# Supplementary Note: A nanobody interface on a 4,5-dioxygenase, examined by sequential mutation

## The two chains and the site

The target was a 4,5-dioxygenase from Alphaproteobacteria; the sequence shown may be one domain of it. The binder was a nanobody of 125 residues. Residues are numbered sequentially along each chain, not by an antibody scheme.

Target sequence: MDTVESSVIFGYHAHTNFDLDVRDTAVALREEIGKRFDVTLGRVWDKPVGPHLKPMFQVAFTPEQFDKVVPWLMVNHQGLSIFIHPETGDEVQDHRDNALWINEKIGIDIGGLG

Starting binder sequence: QVQLVESGGGSVQAGGSLRLSCAASGYISSINRIGWFRQAPGKEREGVAALRTSDGITYYADSVKGRFTVSLDNAKNTVYLQMNSLKPEDTALYYCAAFVVLKYDDDYDKGFLYWGQGTQVTVSA

Backbone model:
């Protein structure tokens, strides 16, 4: 069985999707994540960008934060859907095949990558 | 912004050694991890070795443990991959990569993972 080592994953992205009518909830969640964890907060996009099908914000974090951030998001997502993927050097695979969804799976547009 | 330039690739006989270099420039103080990936023809890119800059802890793929060593020269802002006991299976394009952590980043297009252009390593039987 051909395998790759997870110990050399450099980081992760979590994208929190929202509809504009609950934007204030998304912004509040983003602020809570930044207060609680050692992460990089991305901009709040009020429209779909890249492969993402809804407004969203990105959070980037190191492997040391994974077991802190991800469990907290599992129980604090506020009804929002969160797309989480690693950075393995294969952008298409990371988004299409190597990802997790918290709450409802919305999907992505692979054509929006790059 | 971070820029990475690899060097030191080449051809070597099996059992030989090579040392790859990756010179980093730009916002290098924000790099959390720096290291090496490789891609052999027809294969997926895979992580080879990584160094966490905060404390110097290193990580290796099982296929290279004991043969490869990653190290950082802070004075030159250069990460090295010392490759010993090379095998034909190590033939690949080797990439330097860096993961940057900032408190806040508005630039979605640049992402947080930066790549060099790659340097070729060829190991003949």
């Amino acid at each position: 069985m051909d395998t790759v080592e997870s110990s050399v994953i450099f980081g992760y992205h979590a994208h929190t999707n929202f509809d504009l009518d609950v934007r204030d909830t998304a912004v509040a969640l983003r602020e809570e994540i930044g207060k609680r964890f050692d992460v990089t907060l991305g901009r709040v996009w009020d429209k779909p960008v890249g492969p993402h099908l809804k407004p969203m914000f990105q959070v980037a974090f190191t492997p040391e934060q994974f077991d802190k951030v991800v469990p907290w998001l599992m129980v604090n997502h506020q009804g929002l859907s969160i797309f989480i993927h690693p950075e393995t050097g294969d952008e298409v695979q990371d988004h299409r095949d190597n990802a997790l969804w918290i709450n409802e799976k919305i999907g992505i547009d692979i054509g929006g990558l790059g | 912004q971070v820029q990475l330039v690899e060097s030191g690739g080449g051809s070597v006989q099996a059992g030989g050694s090579l040392r790859l270099s990756c010179a980093a420039s730009g916002y290098i103080s924000s790099i959390n991890r720096i290291g090496w990936f490789r891609q052999a023809p027809g294969k997926e890119r895979e992580g080879v070795a990584a160094l966490r800059t905060s404390d110097g802890i290193t990580y290796y793929a099982d296929s290279v443990k004991g043969r490869f060593t990653v190290s950082l020269d802070n004075a030159k802002n250069t990460v090295y991959l010392q490759m010993n006991s090379l095998k034909p299976e190590d033939t690949a394009l080797y990439y330097c990569a860096a993961f940057v952590v900032l408190k806040y980043d508005d630039d979605y297009d640049k992402g947080f993972l930066y790549w060099g252009q790659g340097t070729q390593v060829t190991v003949s039987a």

Every structure and every outcome below was computed by a predictive model; none has been tested at the bench.

In the starting pose, the target's F10 lay at the centre of the site, with the binder's R33, F37, A50 and F99 packed around it. The binder's R33 and R52 both formed salt bridges with the target's E64. The long CDR3 ran along the target's strand at T40 and L41, and its Y108 reached W45, G50, H52 and M56. Each variant below was built on the running best and compared with it.

## CDR1 and the CDR3 stretch facing T40 and L41

The first variant paired N to S at position 32 with G to A at position 35, both in CDR1. Together they were predicted to weaken binding greatly. Beforehand, N32 had only grazed the target's T62, and G35 its F10. The model found no reliable placement for the variant, so the contacts do not explain the loss, nor can it be assigned to either mutation. The starting design remained the running best.

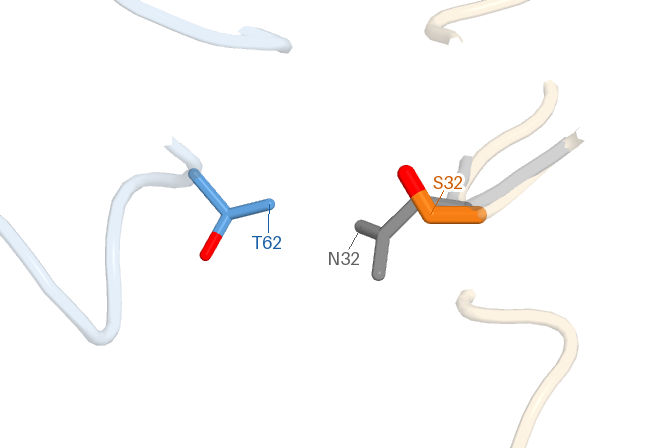
N to S at position 32, laid onto the earlier design's pose, with the old side chain in gray, the new one in orange and the target's T62 in blue. In every panel, a dashed line is a polar contact in that particular model; the text follows the consensus of the predictions, so the two can differ.

The next variant carried Y to F at position 104, in CDR3. Relative to the running best, it was likely a looser binder. Y104 had packed against the target's L41. Phenylalanine keeps the ring and drops only the hydroxyl, which had made no recorded hydrogen bond to the target. With no dependable pose for the variant, the cause stays open. The mutation was not kept.

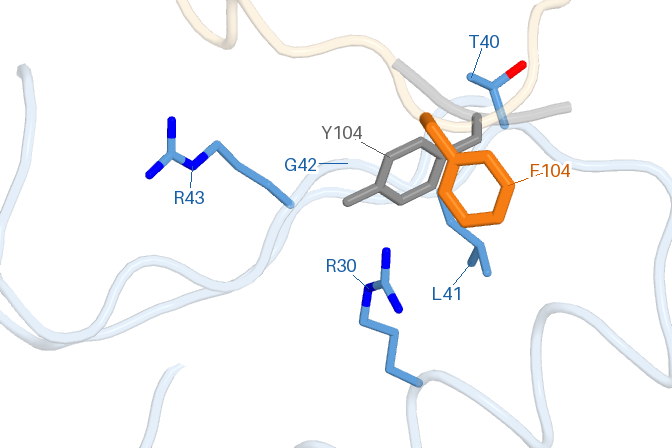
Y to F at position 104, shown with the target's R30, T40, L41, G42 and R43.

F to S at position 112, near the end of CDR3, came next. With this mutation, the binder was expected to hold the target more tightly. F112 had packed on the target's H13, T40 and A60, whereas S112 only brushed H13 and A60. The binder's K103 also lost a hydrogen bond to the backbone of the target's G34. Fewer contacts thus accompanied a better prediction, perhaps because a bulky ring fitted this spot poorly. S112 was carried forward.

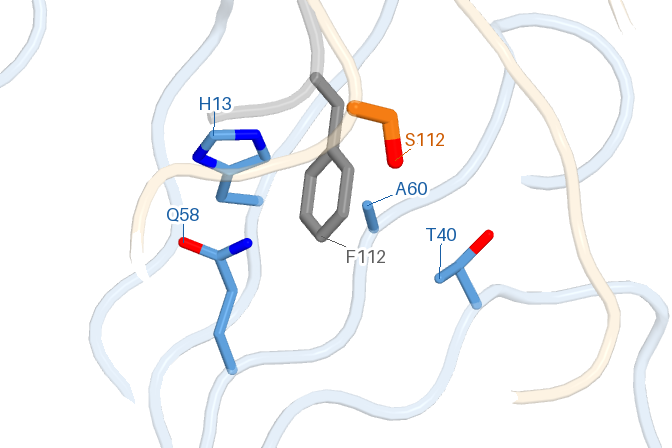
F to S at position 112, shown with the target's H13, T40, Q58 and A60.

Position 104 was then revisited with Y to N. This mutation was predicted to weaken binding. In the running best, Y104 packed on the target's R30 and L41; N104 made only slight contact with L41. S112 gained a hydrogen bond to the target's H13, but the prediction was still worse. Losing the ring's packing may have contributed, although that would not account for the phenylalanine result. Y104 stayed.

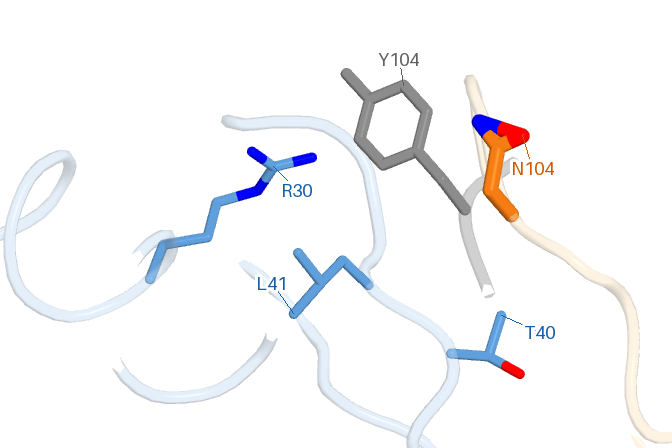
Y to N at position 104, shown with the target's R30, T40 and L41.

## CDR2 and the CDR3 positions across from it

Two CDR2 mutations were combined: R to N at position 52 and Y to W at position 59. Relative to the running best, the pair likely made a much looser binder. R52 had packed on the target's E64 and formed a salt bridge with it; N52 kept only a hydrogen bond. W59 still packed on the target's S7 and added V8, while F99 gained packing on E87. Loss of the positive charge facing E64 is a plausible reason, but the two mutations were not separated. Neither was retained.

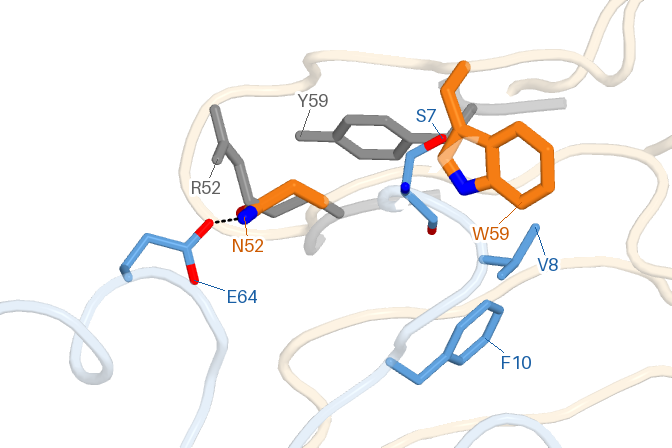
Y to W at position 59 and R to N at position 52, shown with the target's S7, V8, F10 and E64.

The following variant joined F to S at position 99 with Y to V at position 104. On this binder, the pair was predicted to loosen the hold on the target. F99 had packed on the target's F10, G11, F61 and T62, but S99 reached only F10. V104 had no lasting target contact. Elsewhere, Y59 exchanged its packing on S7 for a hydrogen bond to E64. The packing lost at both positions may explain the result, without showing which mattered more. Both were dropped.

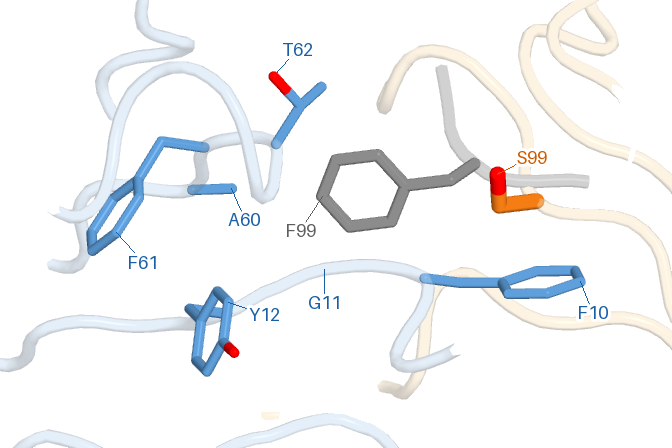
F to S at position 99, shown with the target's F10, G11, Y12, A60, F61 and T62.

Y to V at position 59 was then paired with D to S at position 105. Together they were predicted to improve binding greatly. V59 still packed on the target's S7. D105 had lightly touched L41, G42 and R43; S105 formed backbone-to-backbone hydrogen bonds with L41 and R43. R45 gained a hydrogen bond to the backbone of the target's G89, and the backbones of Y108 and D109 gained bonds to H52 and H13. L113 lost its packing on F10, and W115 its packing on G89. The added hydrogen bonds may underlie the gain, but neither mutation can claim it alone. V59 and S105 joined S112 in the new running best.

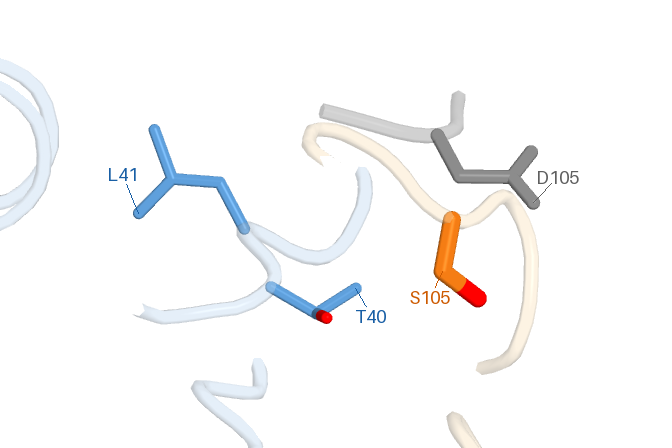
D to S at position 105, shown with the target's T40 and L41.

## The body of CDR3, from F10 to the W45 loop

A to Q at position 97 and Y to R at position 108 were tried together. Relative to the running best, the variant was likely a far looser binder. A97 had packed on the target's F10. Y108 had packed on W45, V49 and G50, with its backbone bonded to H52. No trustworthy pose emerged for the variant. Polar or charged side chains may suit these places poorly, but the mutations were not tested apart. The running best was unchanged.

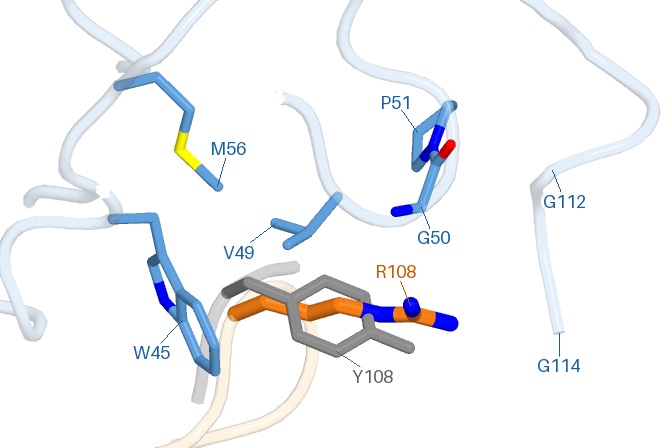
Y to R at position 108, shown with the target's W45, V49, G50, P51, M56, G112 and G114.

Next came F to I at position 99 with D to L at position 107. The pair was expected to make the binder hold the target much more loosely. I99 kept packing on the target's F10 but lost G11, F61 and T62. L107 made the same faint contacts with G42, W45 and Q58 as D107 had. R45 lost its contacts with G89 and D90, while L113 regained F10. The smaller reach of isoleucine may have contributed, though the pair leaves this unproven. Neither mutation was kept.

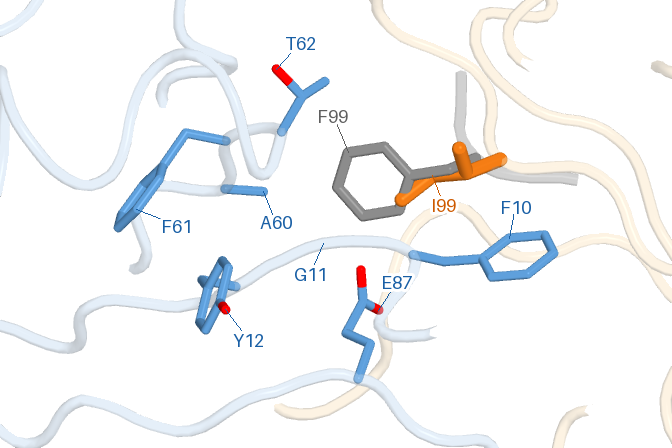
F to I at position 99, shown with the target's F10, G11, Y12, A60, F61, T62 and E87.

D to Q at position 109 was made alone. It was predicted to weaken binding greatly. D109's side chain had hydrogen-bonded to the target's H52 and H95, and its backbone to H13 and Q58. Q109 kept the backbone bond to H13 and turned to E91 and the backbone of G114. The binder's K110 lost its salt bridge with E91. Glutamine lacks the negative charge that can favor histidine neighbors, which may be why it fell short. D109 was retained.

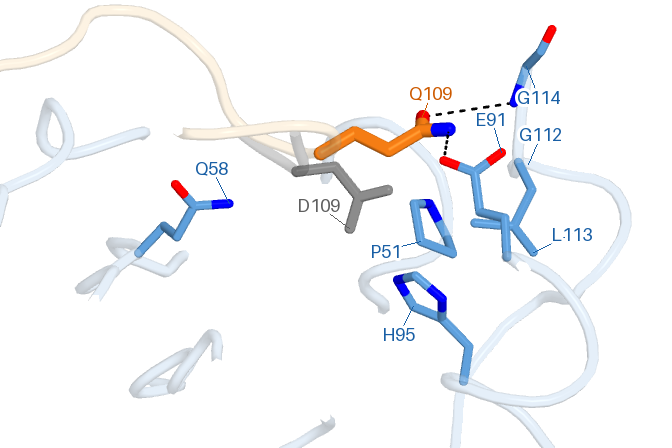
D to Q at position 109, shown with the target's P51, Q58, E91, H95, G112, L113 and G114.

F to L at position 99 was combined with S to E at position 105. Relative to the running best, this likely gave a much looser binder. L99, too, packed only on the target's F10. E105 kept the backbone bonds to L41 and R43, packed on T40 and added a hydrogen bond to Q58. The gains at 105 did not bring a better prediction; the lost packing at 99 may be part of the reason. Both mutations were set aside.

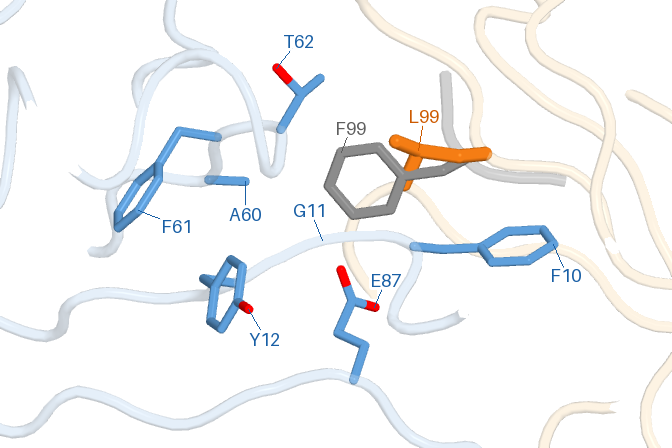
F to L at position 99, shown with the target's F10, G11, Y12, A60, F61, T62 and E87.

## R33 and the far end of CDR3

R to N at position 33, in CDR1, was the next mutation. With it, the binder was predicted to grip the target far more loosely. R33 had packed on the target's F10 and P63 and formed a salt bridge with E64. N33 still packed on F10 and hydrogen-bonded to the backbone of I9 and F10, but had no contact with E64. Asparagine carries no charge to pair with that glutamate, a likely part of the loss. R33 stayed.

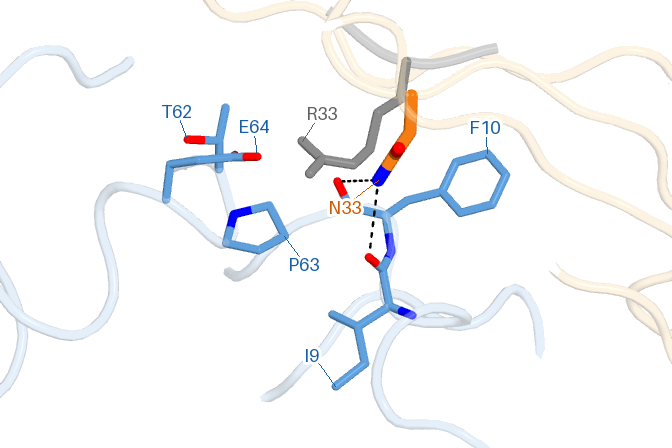
R to N at position 33, shown with the target's I9, F10, T62, P63 and E64.

L to Y at position 113 followed. This mutation was predicted to weaken binding greatly. L113 had packed only on the target's E87. Y113 packed on F10, G11 and E87 and hydrogen-bonded to the backbone of all three. R45 lost its hydrogen bond to the backbone of G89. The contacts at 113 therefore improved on paper and do not explain the decline. Leucine was kept.

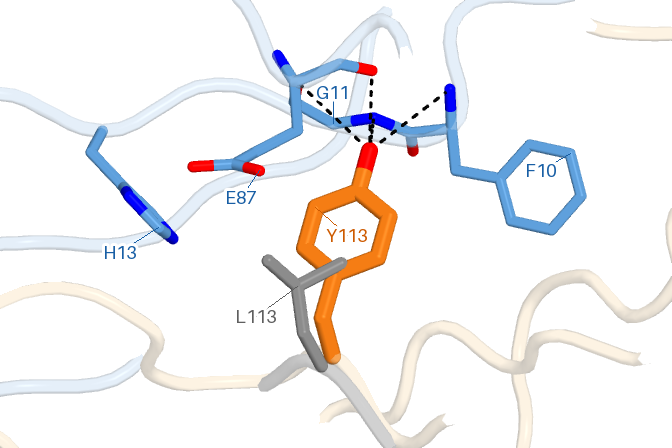
L to Y at position 113, shown with the target's F10, G11, H13 and E87.

At position 110, K was changed to L. Relative to the running best, the result was likely a much looser binder. K110 had formed a salt bridge with the target's E91 and a hydrogen bond to the backbone of G114. L110 packed instead on T40, G42, Q58 and A60. Leucine cannot replace the lost charge pairing, which may outweigh its new packing. K110 remained.

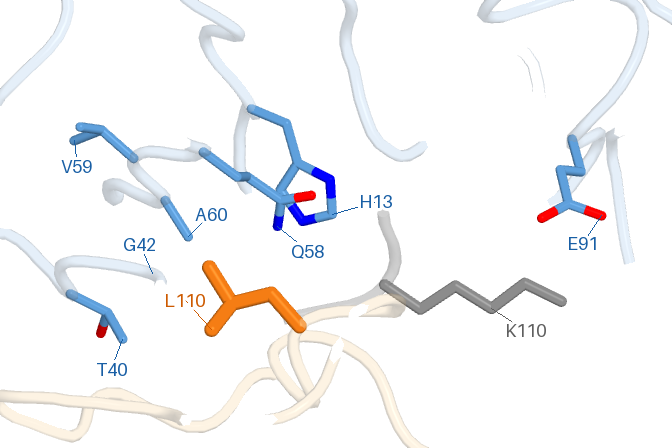
K to L at position 110, shown with the target's H13, T40, G42, Q58, V59, A60 and E91.

S to T at position 112 then altered a residue carried forward earlier. The binder was expected to hold the target far more loosely. S112 had hydrogen-bonded to the target's T40; T112 packed on it instead. The neighboring G111 lost its backbone bonds to H13 and Q58. Even threonine's modest extra bulk may be unwelcome here. S112 was kept.

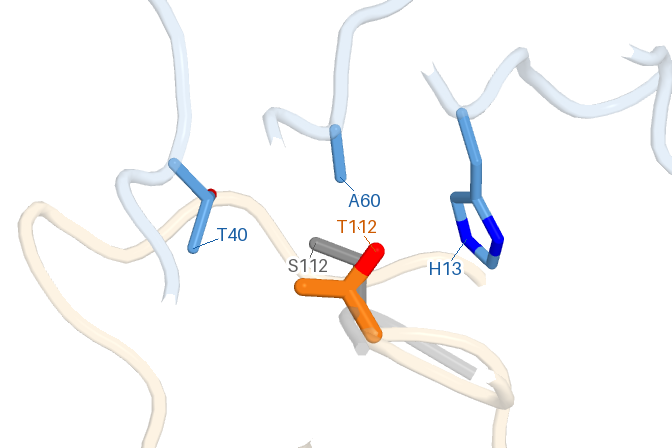
S to T at position 112, shown with the target's H13, T40 and A60.

## The CDR3 strand alongside L41

S to Y at position 105 and D to S at position 107 were introduced together. They were predicted to weaken binding greatly. Y105 packed on the target's T40 and kept its backbone bonding to L41, but lost R43. S107 touched R43 lightly in place of G42, W45 and Q58. R45 also lost its hydrogen bonds to G89 and D90. Those losses may matter, but neither mutation can be singled out. The running best stood.

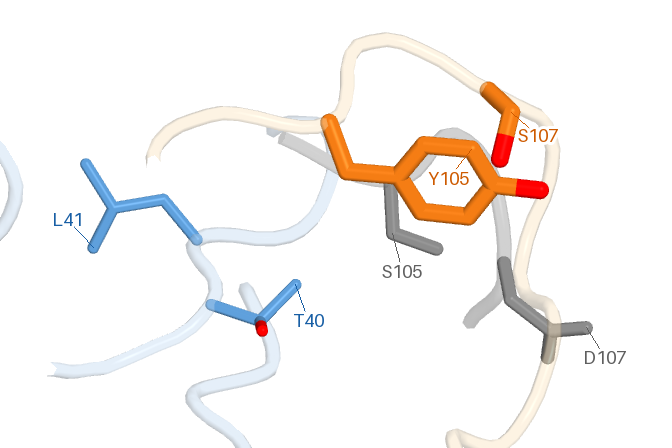
S to Y at position 105 and D to S at position 107, shown with the target's T40 and L41.

K to Y at position 103 left the backbone bonding to the target's L41 intact. Relative to the running best, it was likely a looser binder. K103's side chain had hydrogen-bonded to the backbone of G34, and Y103 did not replace that bond. Y104 shifted its packing from L41 to R43, and both Y108 and D109 lost bonds to H52. The missing lysine bond may be part of the cause. K103 was retained.

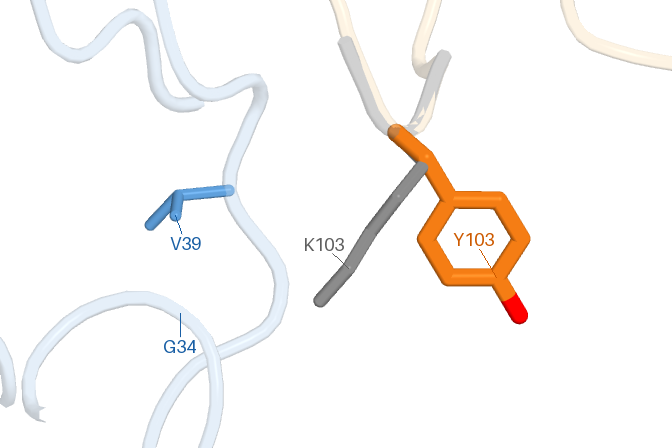
K to Y at position 103, shown with the target's G34 and V39.

## What this target wants from a binder

The best design overall carried Y to V at position 59, D to S at position 105 and F to S at position 112. It was predicted to bind far more tightly than the starting design.

Final binder sequence: QVQLVESGGGSVQAGGSLRLSCAASGYISSINRIGWFRQAPGKEREGVAALRTSDGITVYADSVKGRFTVSLDNAKNTVYLQMNSLKPEDTALYYCAAFVVLKYSDDYDKGSLYWGQGTQVTVSA

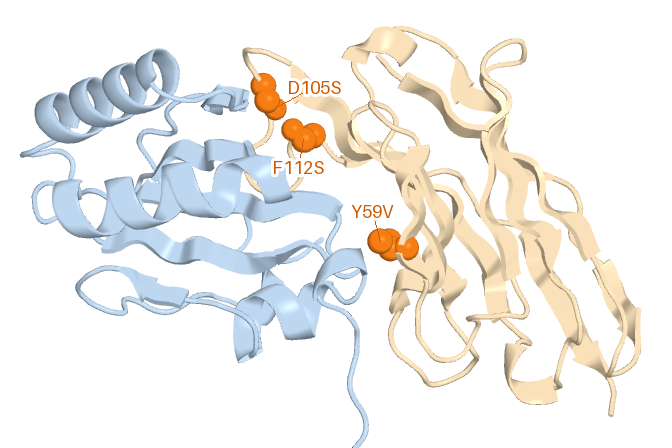
The whole final complex, with the target in pale blue, the binder in pale orange and the side chains that differ from the start as orange spheres.

The predictions favor positive charge at binder positions 33 and 110, facing the target's E64 and E91. R52 probably belongs with them, though it was tested only alongside another mutation. They also favor aspartate at 109, near H52 and H95, and lysine at 103, near the backbone of G34.

Around the target's F10, they favor keeping F99: serine, isoleucine and leucine all reached less of the surface, though each came with a second mutation. Y104 is best left as tyrosine, since even phenylalanine was predicted to be worse. A97 and Y108 look worth keeping, with less certainty because they were changed together.

Position 112 favors serine over both phenylalanine and threonine, which argues against bulk there. Serine at 105 and valine at 59 belong to a favorable pair whose shares are unknown. More contact is not a sufficient guide: tyrosine at 113 gained contacts and was still predicted to be much worse. The predictions advise against giving up the charge pairings or filling position 112 merely to add packing.